# A Minibinder Against an ABM Domain-Containing Protein: Reading the Interface Residue by Residue

## The site and its tryptophan

The most distinctive residue of this site is a tryptophan in a β-strand of the target, an ABM domain-containing protein. Just before it runs a loop rich in prolines, and beside it lie helices carrying both acidic and basic side chains. A binder here meets greasy, polar and charged surface within a small area.

Target sequence: MFGTIAKMKFKPGSVEKMQASMKEFEGRQVKGFLFNTVYRSQADPDEVWLVIGFEDEASYRANADNPETDRMARQMQEMMVAPPEWHDGEIVSMQRAEDRART

Starting binder, 75 residues: GFEEFMRAYKEEIFDILYFDEAPEDEIVERLVRIFGSPETLERFARENAKYFGSMGAFQRRVLRRVAERLEAAAQ

This is the structural model for those sequences.
């Protein structure tokens, strides 16, 4: 498994706009996609942390080069005040509550 | 040196790459003038790699075009 933790800084009031526009992209089928989780920083409500996981690095990189992903990225960049920071890496451990319930 | 280049141009380069609405060809021409050499661009790209991640395909394409122009001019 492979993914990223990204830090993004939005214009004041834009996080709510970003959330509303993301509903338009729900249900996209992306090869190798496993999960995403979006945090809103408690210390700075205009700072967002995106955590994304893919089956492997190849599927992660293929999505990054997808023209539809680029179009969505550029729409989000218009709402930001700084370049996003990407912290790519191998996902070496992941646990969910449902996994612990299995026998 | 490179540190002086970064102090003078880092913010402008990122504003052009992420926040300027100019056509791609115009963006490429402006960055060719700012970087000035293939060596400066290569070092910038290496030291700032975290900014050209998953959702940065446009920025990566622009920097590739800038590199091609700077390499050609160095011939």
């Amino acid at each position: 498994m492979f993914g990223t933790i990204a830090k993004m800084k939005f214009k004041p009031g834009s996080v709510e706009k970003m959330q509303a526009s993301m509903k338009e992209f729900e249900g996209r089928q992306v090869k190798g996609f496993l999960f995403n989780t979006v945090y809103r920083s408690q210390a700075d409500p205009d700072e967002v942390w995106l955590v994304i996981g893919f089956e492997d690095e190849a599927s992660y990189r293929a999505n990054a080069d997808n023209p539809e992903t680029d179009r969505m990225a550029r729409q989000m960049q218009e709402m930001m005040v700084a370049p996003p920071e990407w912290h790519d890496g191998e996902i070496v451990s992941m646990q969910r509550a449902e996994d612990r319930a299995r026998t | 040196g490179f540190e002086e280049f970064m102090r003078a141009y880092k913010e402008e380069i990122f504003d052009i790459l992420y926040f300027d609405e100019a056509p791609e060809d115009e963006i490429v021409e402006r960055l060719v003038r700012i970087f000035g050499s293939p060596e400066t661009l290569e070092r910038f790209a290496r030291e700032n790699a975290k900014y050209f991640g998953s959702m940065g395909a446009f920025q990566r394409r622009v920097l590739r075009r800038v590199a091609e122009r700077l390499e050609a001019a160095a011939q």

The tryptophan is W86, in the strand E85–D88. The loop is M80–P84, and the helical residues include Y60, R61, A64, D65, D70 and Q77. The starting binder reaches them with three of its helices. In helix 1, F14, Y18 and F19 face the loop. In helix 3, K50 and Y51 lie along the strand. The turn after helix 3 sits near Y60 and W86, and helix 4 runs past D65, D70 and Q77.

None of these binders has been made or tested: structures and binding effects alike are computed. Each mutant is compared with the template, the best design so far, and replaces it only if predicted to bind better.

## The proline loop and the strand

The first mutant carries F19W in helix 1 and K50V in helix 3, and its predicted affinity rises by a large margin. F19 touches the target's M80 and A82; W19 also reaches V81 and P83, and its side chain hydrogen-bonds to the backbone of Q77. K50 gives up a salt bridge with E85, while V50 keeps the backbone pairing with W86 and packs against E85, W86 and H87. The larger aromatic ring probably covers more of the loop, though the two mutations are not separated. Both enter the template.

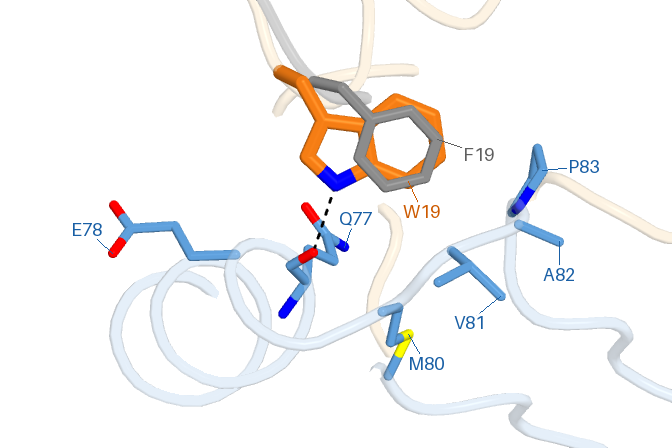
F19W beside the target's Q77, M80, V81, A82 and P83, with the old side chain in gray, the new one in orange and target residues in blue. In every panel, a dashed line is a polar contact in that particular model; only those that persist from model to model count as bonds in the text.

## The turn beside W86

S54M, in the turn, is paired with F58Q at the start of helix 4. The result is a large predicted loss. In the template, S54 rests against the target's Y60 and W86, while F58 packs on R74 and its backbone hydrogen-bonds to D70. The mutant has no reliably modelled interface, so its own contacts cannot explain the drop. Glutamine may simply be a poorer packing partner than an aromatic ring. The template stays.

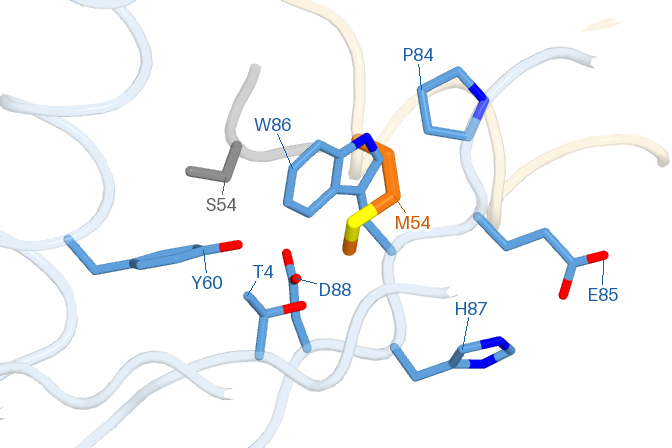
S54M laid onto the template's pose, near the target's Y60, W86 and D88.

The next mutant combines S54P with F58Y, and predicted affinity falls, though less severely. P54 still meets the target's Y60 and W86 and adds A64. Y58 keeps both the packing on R74 and the backbone hydrogen bond to D70. Nothing in these contacts accounts for the loss, and the template is unchanged.

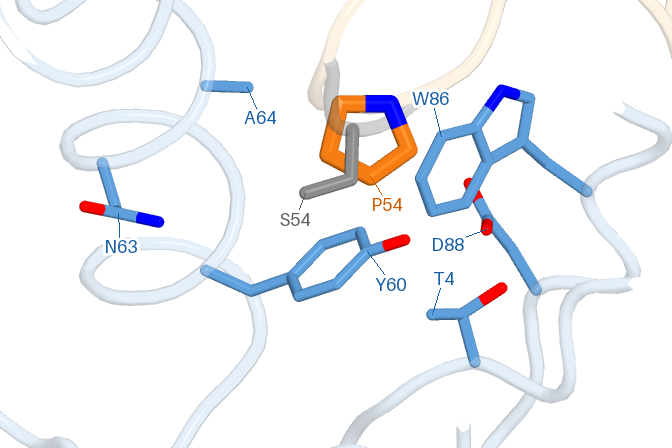
S54P beside the target's Y60, A64 and W86.

G53N and S54N change neighboring residues where helix 3 gives way to the turn; together they bring a predicted gain. G53 makes almost no contact with W86. N53 packs on D88, its side chain hydrogen-bonds to the backbone of W86, and its own backbone bonds to R61. N54 adds a side-chain hydrogen bond to Y60 and a backbone one to W86. Some packing by V50 and M55 on W86 disappears, but polar asparagines likely suit this mixed surface. Both join the template.

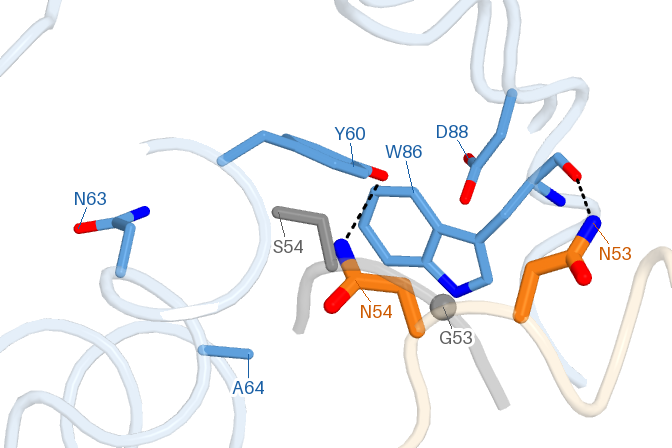
G53N and S54N beside the target's Y60, W86 and D88.

## Helices 1, 3 and 4 around the site

One mutant changes three positions: W19V in helix 1, with V50Y and Y51D in helix 3. Predicted affinity falls steeply. The template's W19 covers the proline loop, V50 pairs with W86 through its backbone, and Y51 packs on P83, P84 and E85. No dependable pose shows what replaces them. One plausible problem is D51, which would bring negative charge close to the acidic E85. The template holds.

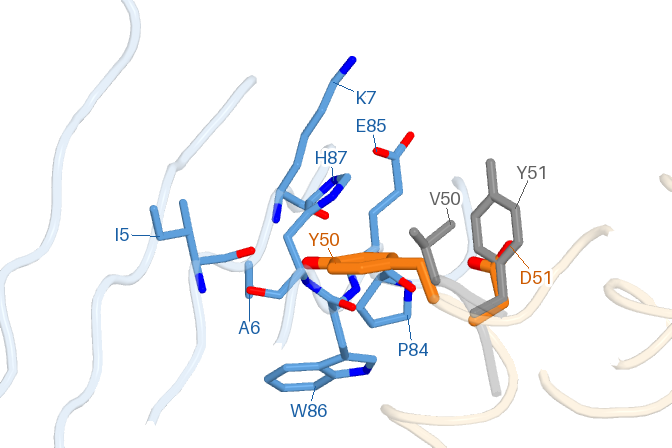
V50Y and Y51D laid onto the template's pose, near the target's P84, E85, W86 and H87.

W19Y comes with G56N in the turn and R60I in helix 4, and again the predicted loss is large. G56 has only a marginal contact with D70, but R60 forms a salt bridge with the target's D65. Isoleucine carries no charge and cannot make one, a likely contributor. With three mutations and an uncertain pose, the blame cannot be divided. The template remains as it was.

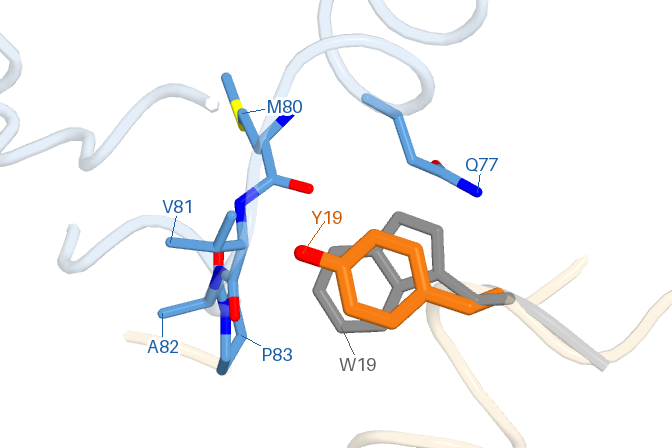
W19Y laid onto the template's pose, near the target's Q77, M80, V81, A82 and P83.

N53S and N54P return to the turn, to a large predicted loss. This time the interface can be read. S53 hydrogen-bonds to Y60 and D88 and packs on W86, but the bonds from N53 to R61 and to the backbone of W86 are gone. P54 touches Y60 and R61 without either of N54's hydrogen bonds. M55 gains packing on Y60, A64 and W86, while backbone bonds from Y18 to Q77 and A57 to D70 vanish. Lost hydrogen bonding probably outweighs the new packing. Both asparagines stay in the template.

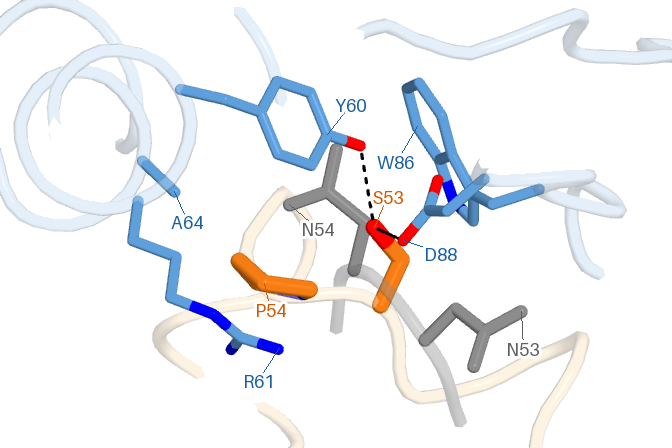
N53S and N54P beside the target's Y60, R61, A64, W86 and D88.

The following mutant has F14W in helix 1, Y51F in helix 3 and A57S in helix 4. It, too, drops far below the template in predicted affinity. F14 packs on P83, Y51 spans P83, P84 and E85, and A57 offers D70 a backbone hydrogen bond. The changed side chains cannot be placed with confidence, and the template's contacts do not reveal which mutation matters. None is kept.

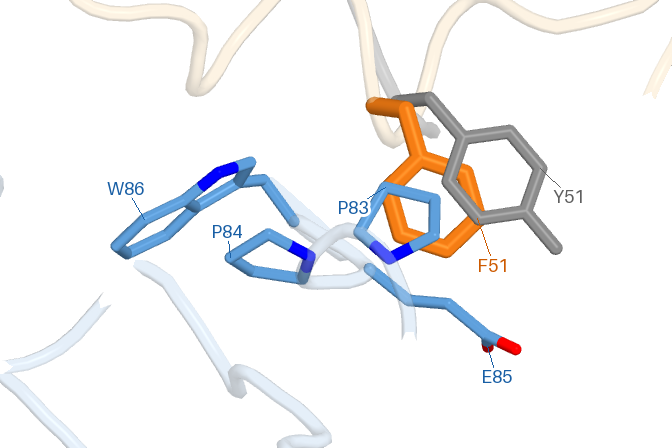
Y51F laid onto the template's pose, near the target's P83, P84, E85 and W86.

## The strand and Q77

N53K is joined by Q59L in helix 4, and the outcome is a predicted loss. K53 still packs on D88 and keeps its backbone bond to R61, but the side-chain hydrogen bond to the backbone of W86 is missing. Backbone bonds also disappear at Y18, N54 and A57, despite new packing of V50 on W86 and F58 on R74. Residue 59 has little contact with Q77 either way. The thinner hydrogen-bond network is a likely cause, and the template stands.

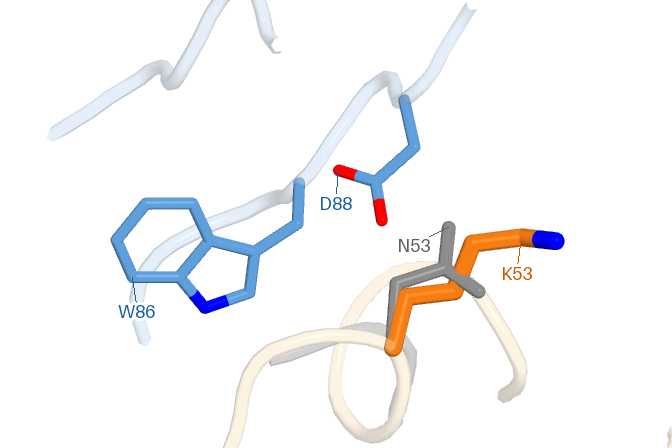
N53K beside the target's W86 and D88.

Two leucines come next, Y51L in helix 3 and N54L in the turn, and predicted affinity falls sharply. In the template, Y51 lies against P83, P84 and E85, while N54 bonds to Y60 and W86. Leucine's side chain cannot hydrogen-bond, so the link to Y60 is presumably lost, although the mutant's pose is too uncertain to confirm it. The template does not change.

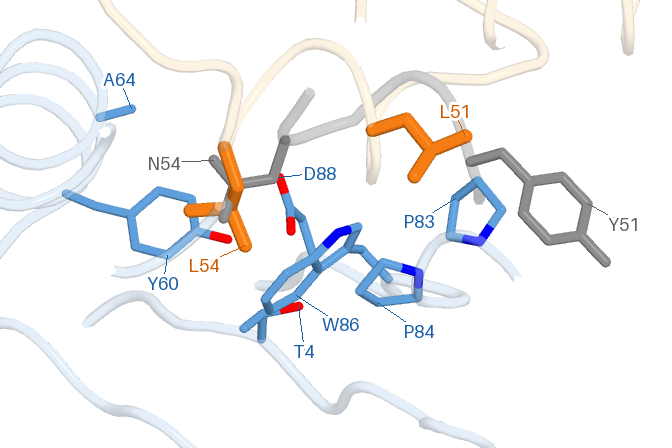
Y51L and N54L beside the target's Y60, P83, P84 and W86.

W19L and V50P touch the same two positions as the very first mutant, and the predicted loss is large. W19 packs across M80–P83; V50 packs on E85 and H87 and pairs with the backbone of W86. Leucine is smaller than tryptophan and not aromatic, so it probably covers less of the loop. With no trustworthy pose, the share due to V50P stays unknown. The template keeps W19 and V50.

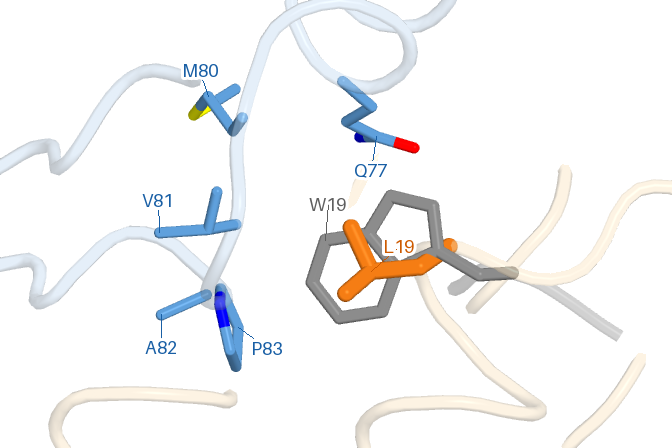
W19L beside the target's Q77, M80, V81, A82 and P83.

## The proline face and the acidic helix

Y18F in helix 1 and A57R in helix 4 together give a predicted loss. F18 retains the backbone bond to Q77 and the packing on Q77 and P83, but loses contact with P84. R57 keeps the backbone bond to D70 and newly packs on D65 and D70. The lost P84 contact may matter, yet the contacts explain the result only in part. Neither mutation is carried forward.

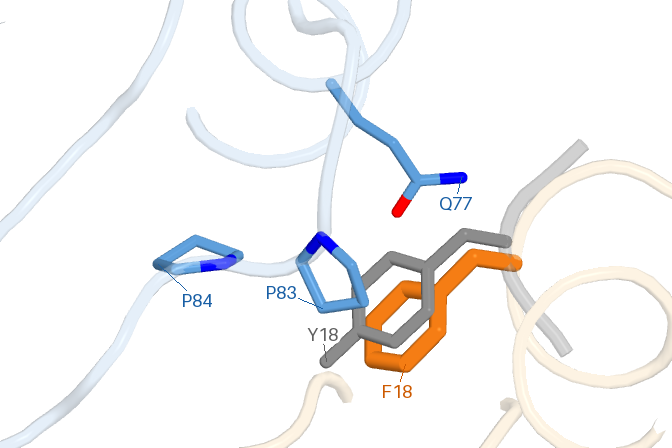
Y18F beside the target's Q77, P83 and P84.

N53E, with Q59G in helix 4, costs a great deal of predicted affinity. N53 is neutral and packs on the target's D88; glutamate would bring a negative charge toward that acidic residue, a likely source of repulsion. The mutant's interface is not modelled reliably, and Q59G may contribute as well. The template retains N53 and Q59.

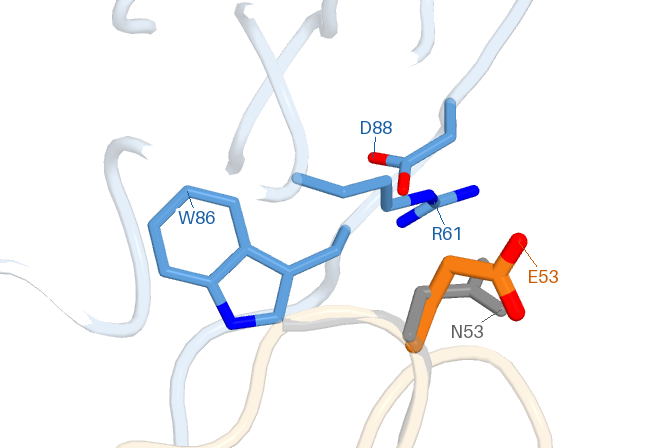
N53E beside the target's R61, W86 and D88.

Y18W is tried together with N53D, and the predicted loss is again large. Aspartate, like glutamate, would set negative charge near D88. Y18 meanwhile packs on Q77, P83 and P84, and whether tryptophan fits there cannot be judged, since the pose is unclear. The template is untouched.

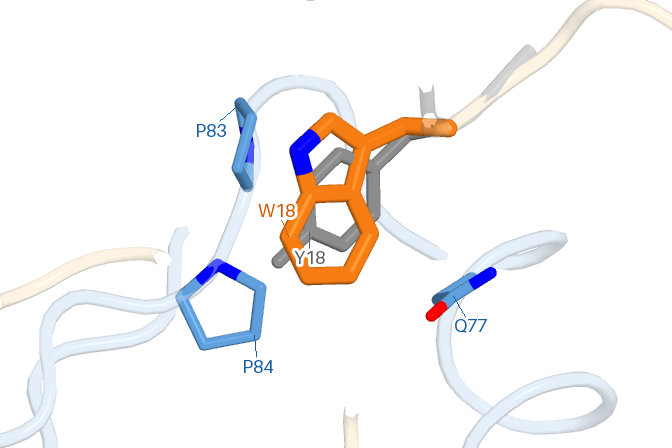
Y18W beside the target's Q77, P83 and P84.

Y51F reappears, now with A57Y, and predicted affinity plunges. Phenylalanine differs from tyrosine only by lacking the hydroxyl, whose loss might hurt, but Y51's listed contacts with P83, P84 and E85 are all packing. A57Y puts a bulky ring where alanine offers D70 a backbone bond. No clear pose separates the two effects, and the template stays.

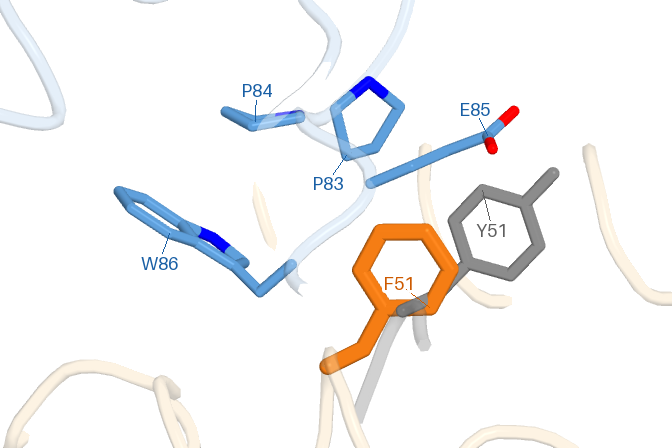
Y51F beside the target's P83, P84, E85 and W86.

Y51M and Q59R make up another mutant, and its predicted affinity falls. M51 touches only P83, losing P84 and E85. R59 hydrogen-bonds to Q77 but packs on R74, another positive residue. V50 gains packing on W86 yet loses its backbone pairing there, and Y18 loses its backbone bond to Q77. New hydrogen bonds from N54 to D88 and F58 to D70 do not appear to compensate. The template is kept.

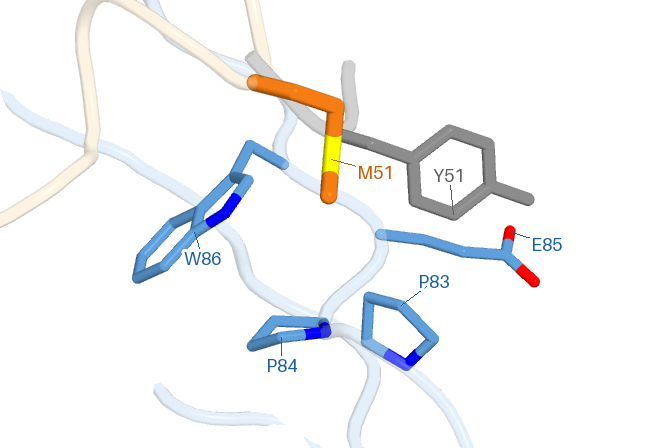
Y51M beside the target's P83, P84, E85 and W86.

G1S, I16V and A57K form the next mutant, which shows a predicted gain. Residues 1 and 16 have no steady contact with the target before or after. K57 keeps the backbone bond to D70 and adds packing on it, so attraction between opposite charges may help. R57 offered the same charge in a mutant with a predicted loss, but alongside Y18F. All three mutations enter the template.

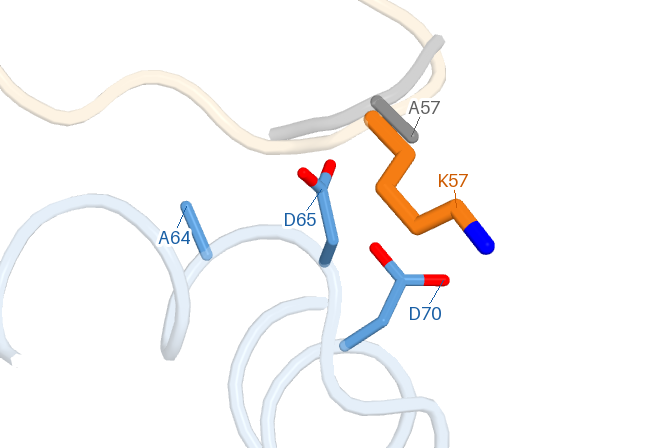
A57K beside the target's A64, D65 and D70.

This last template is the best design overall, with a large predicted gain over the starting binder.

Final binder sequence: SFEEFMRAYKEEIFDVLYWDEAPEDEIVERLVRIFGSPETLERFARENAVYFNNMGKFQRRVLRRVAERLEAAAQ

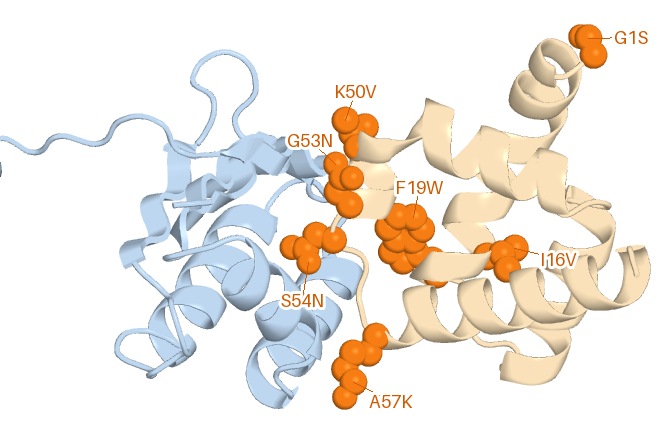
The whole final complex, with the target in pale blue, the binder in pale orange and the side chains that differ from the start as orange spheres.

## What this target wants from a binder

Against the proline loop, the predictions favor broad aromatic side chains: W19 across M80–P83, supported by F14, Y18 and Y51. Smaller replacements at 19 all accompany large predicted losses, and every change tried at 51 accompanies a loss, though always with other mutations.

Along the strand, they favor V50, which packs while its backbone pairs with W86, followed by N53 and N54, whose hydrogen bonds tie the turn to W86, Y60 and R61. Serine, lysine and both acids at 53, and proline or leucine in place of N54, all appear in mutants with predicted losses.

On helix 4, R60 suits D65, and K57 suits D70, though arginine's result at 57 leaves the value of positive charge there unsettled. Q59 is best left alone on present evidence.

The predictions advise against negative charge near E85 or D88, shrinking W19, and trading the turn's hydrogen bonds for greasy contact. Because the mutations came in groups, these are preferences to test singly, not settled rules.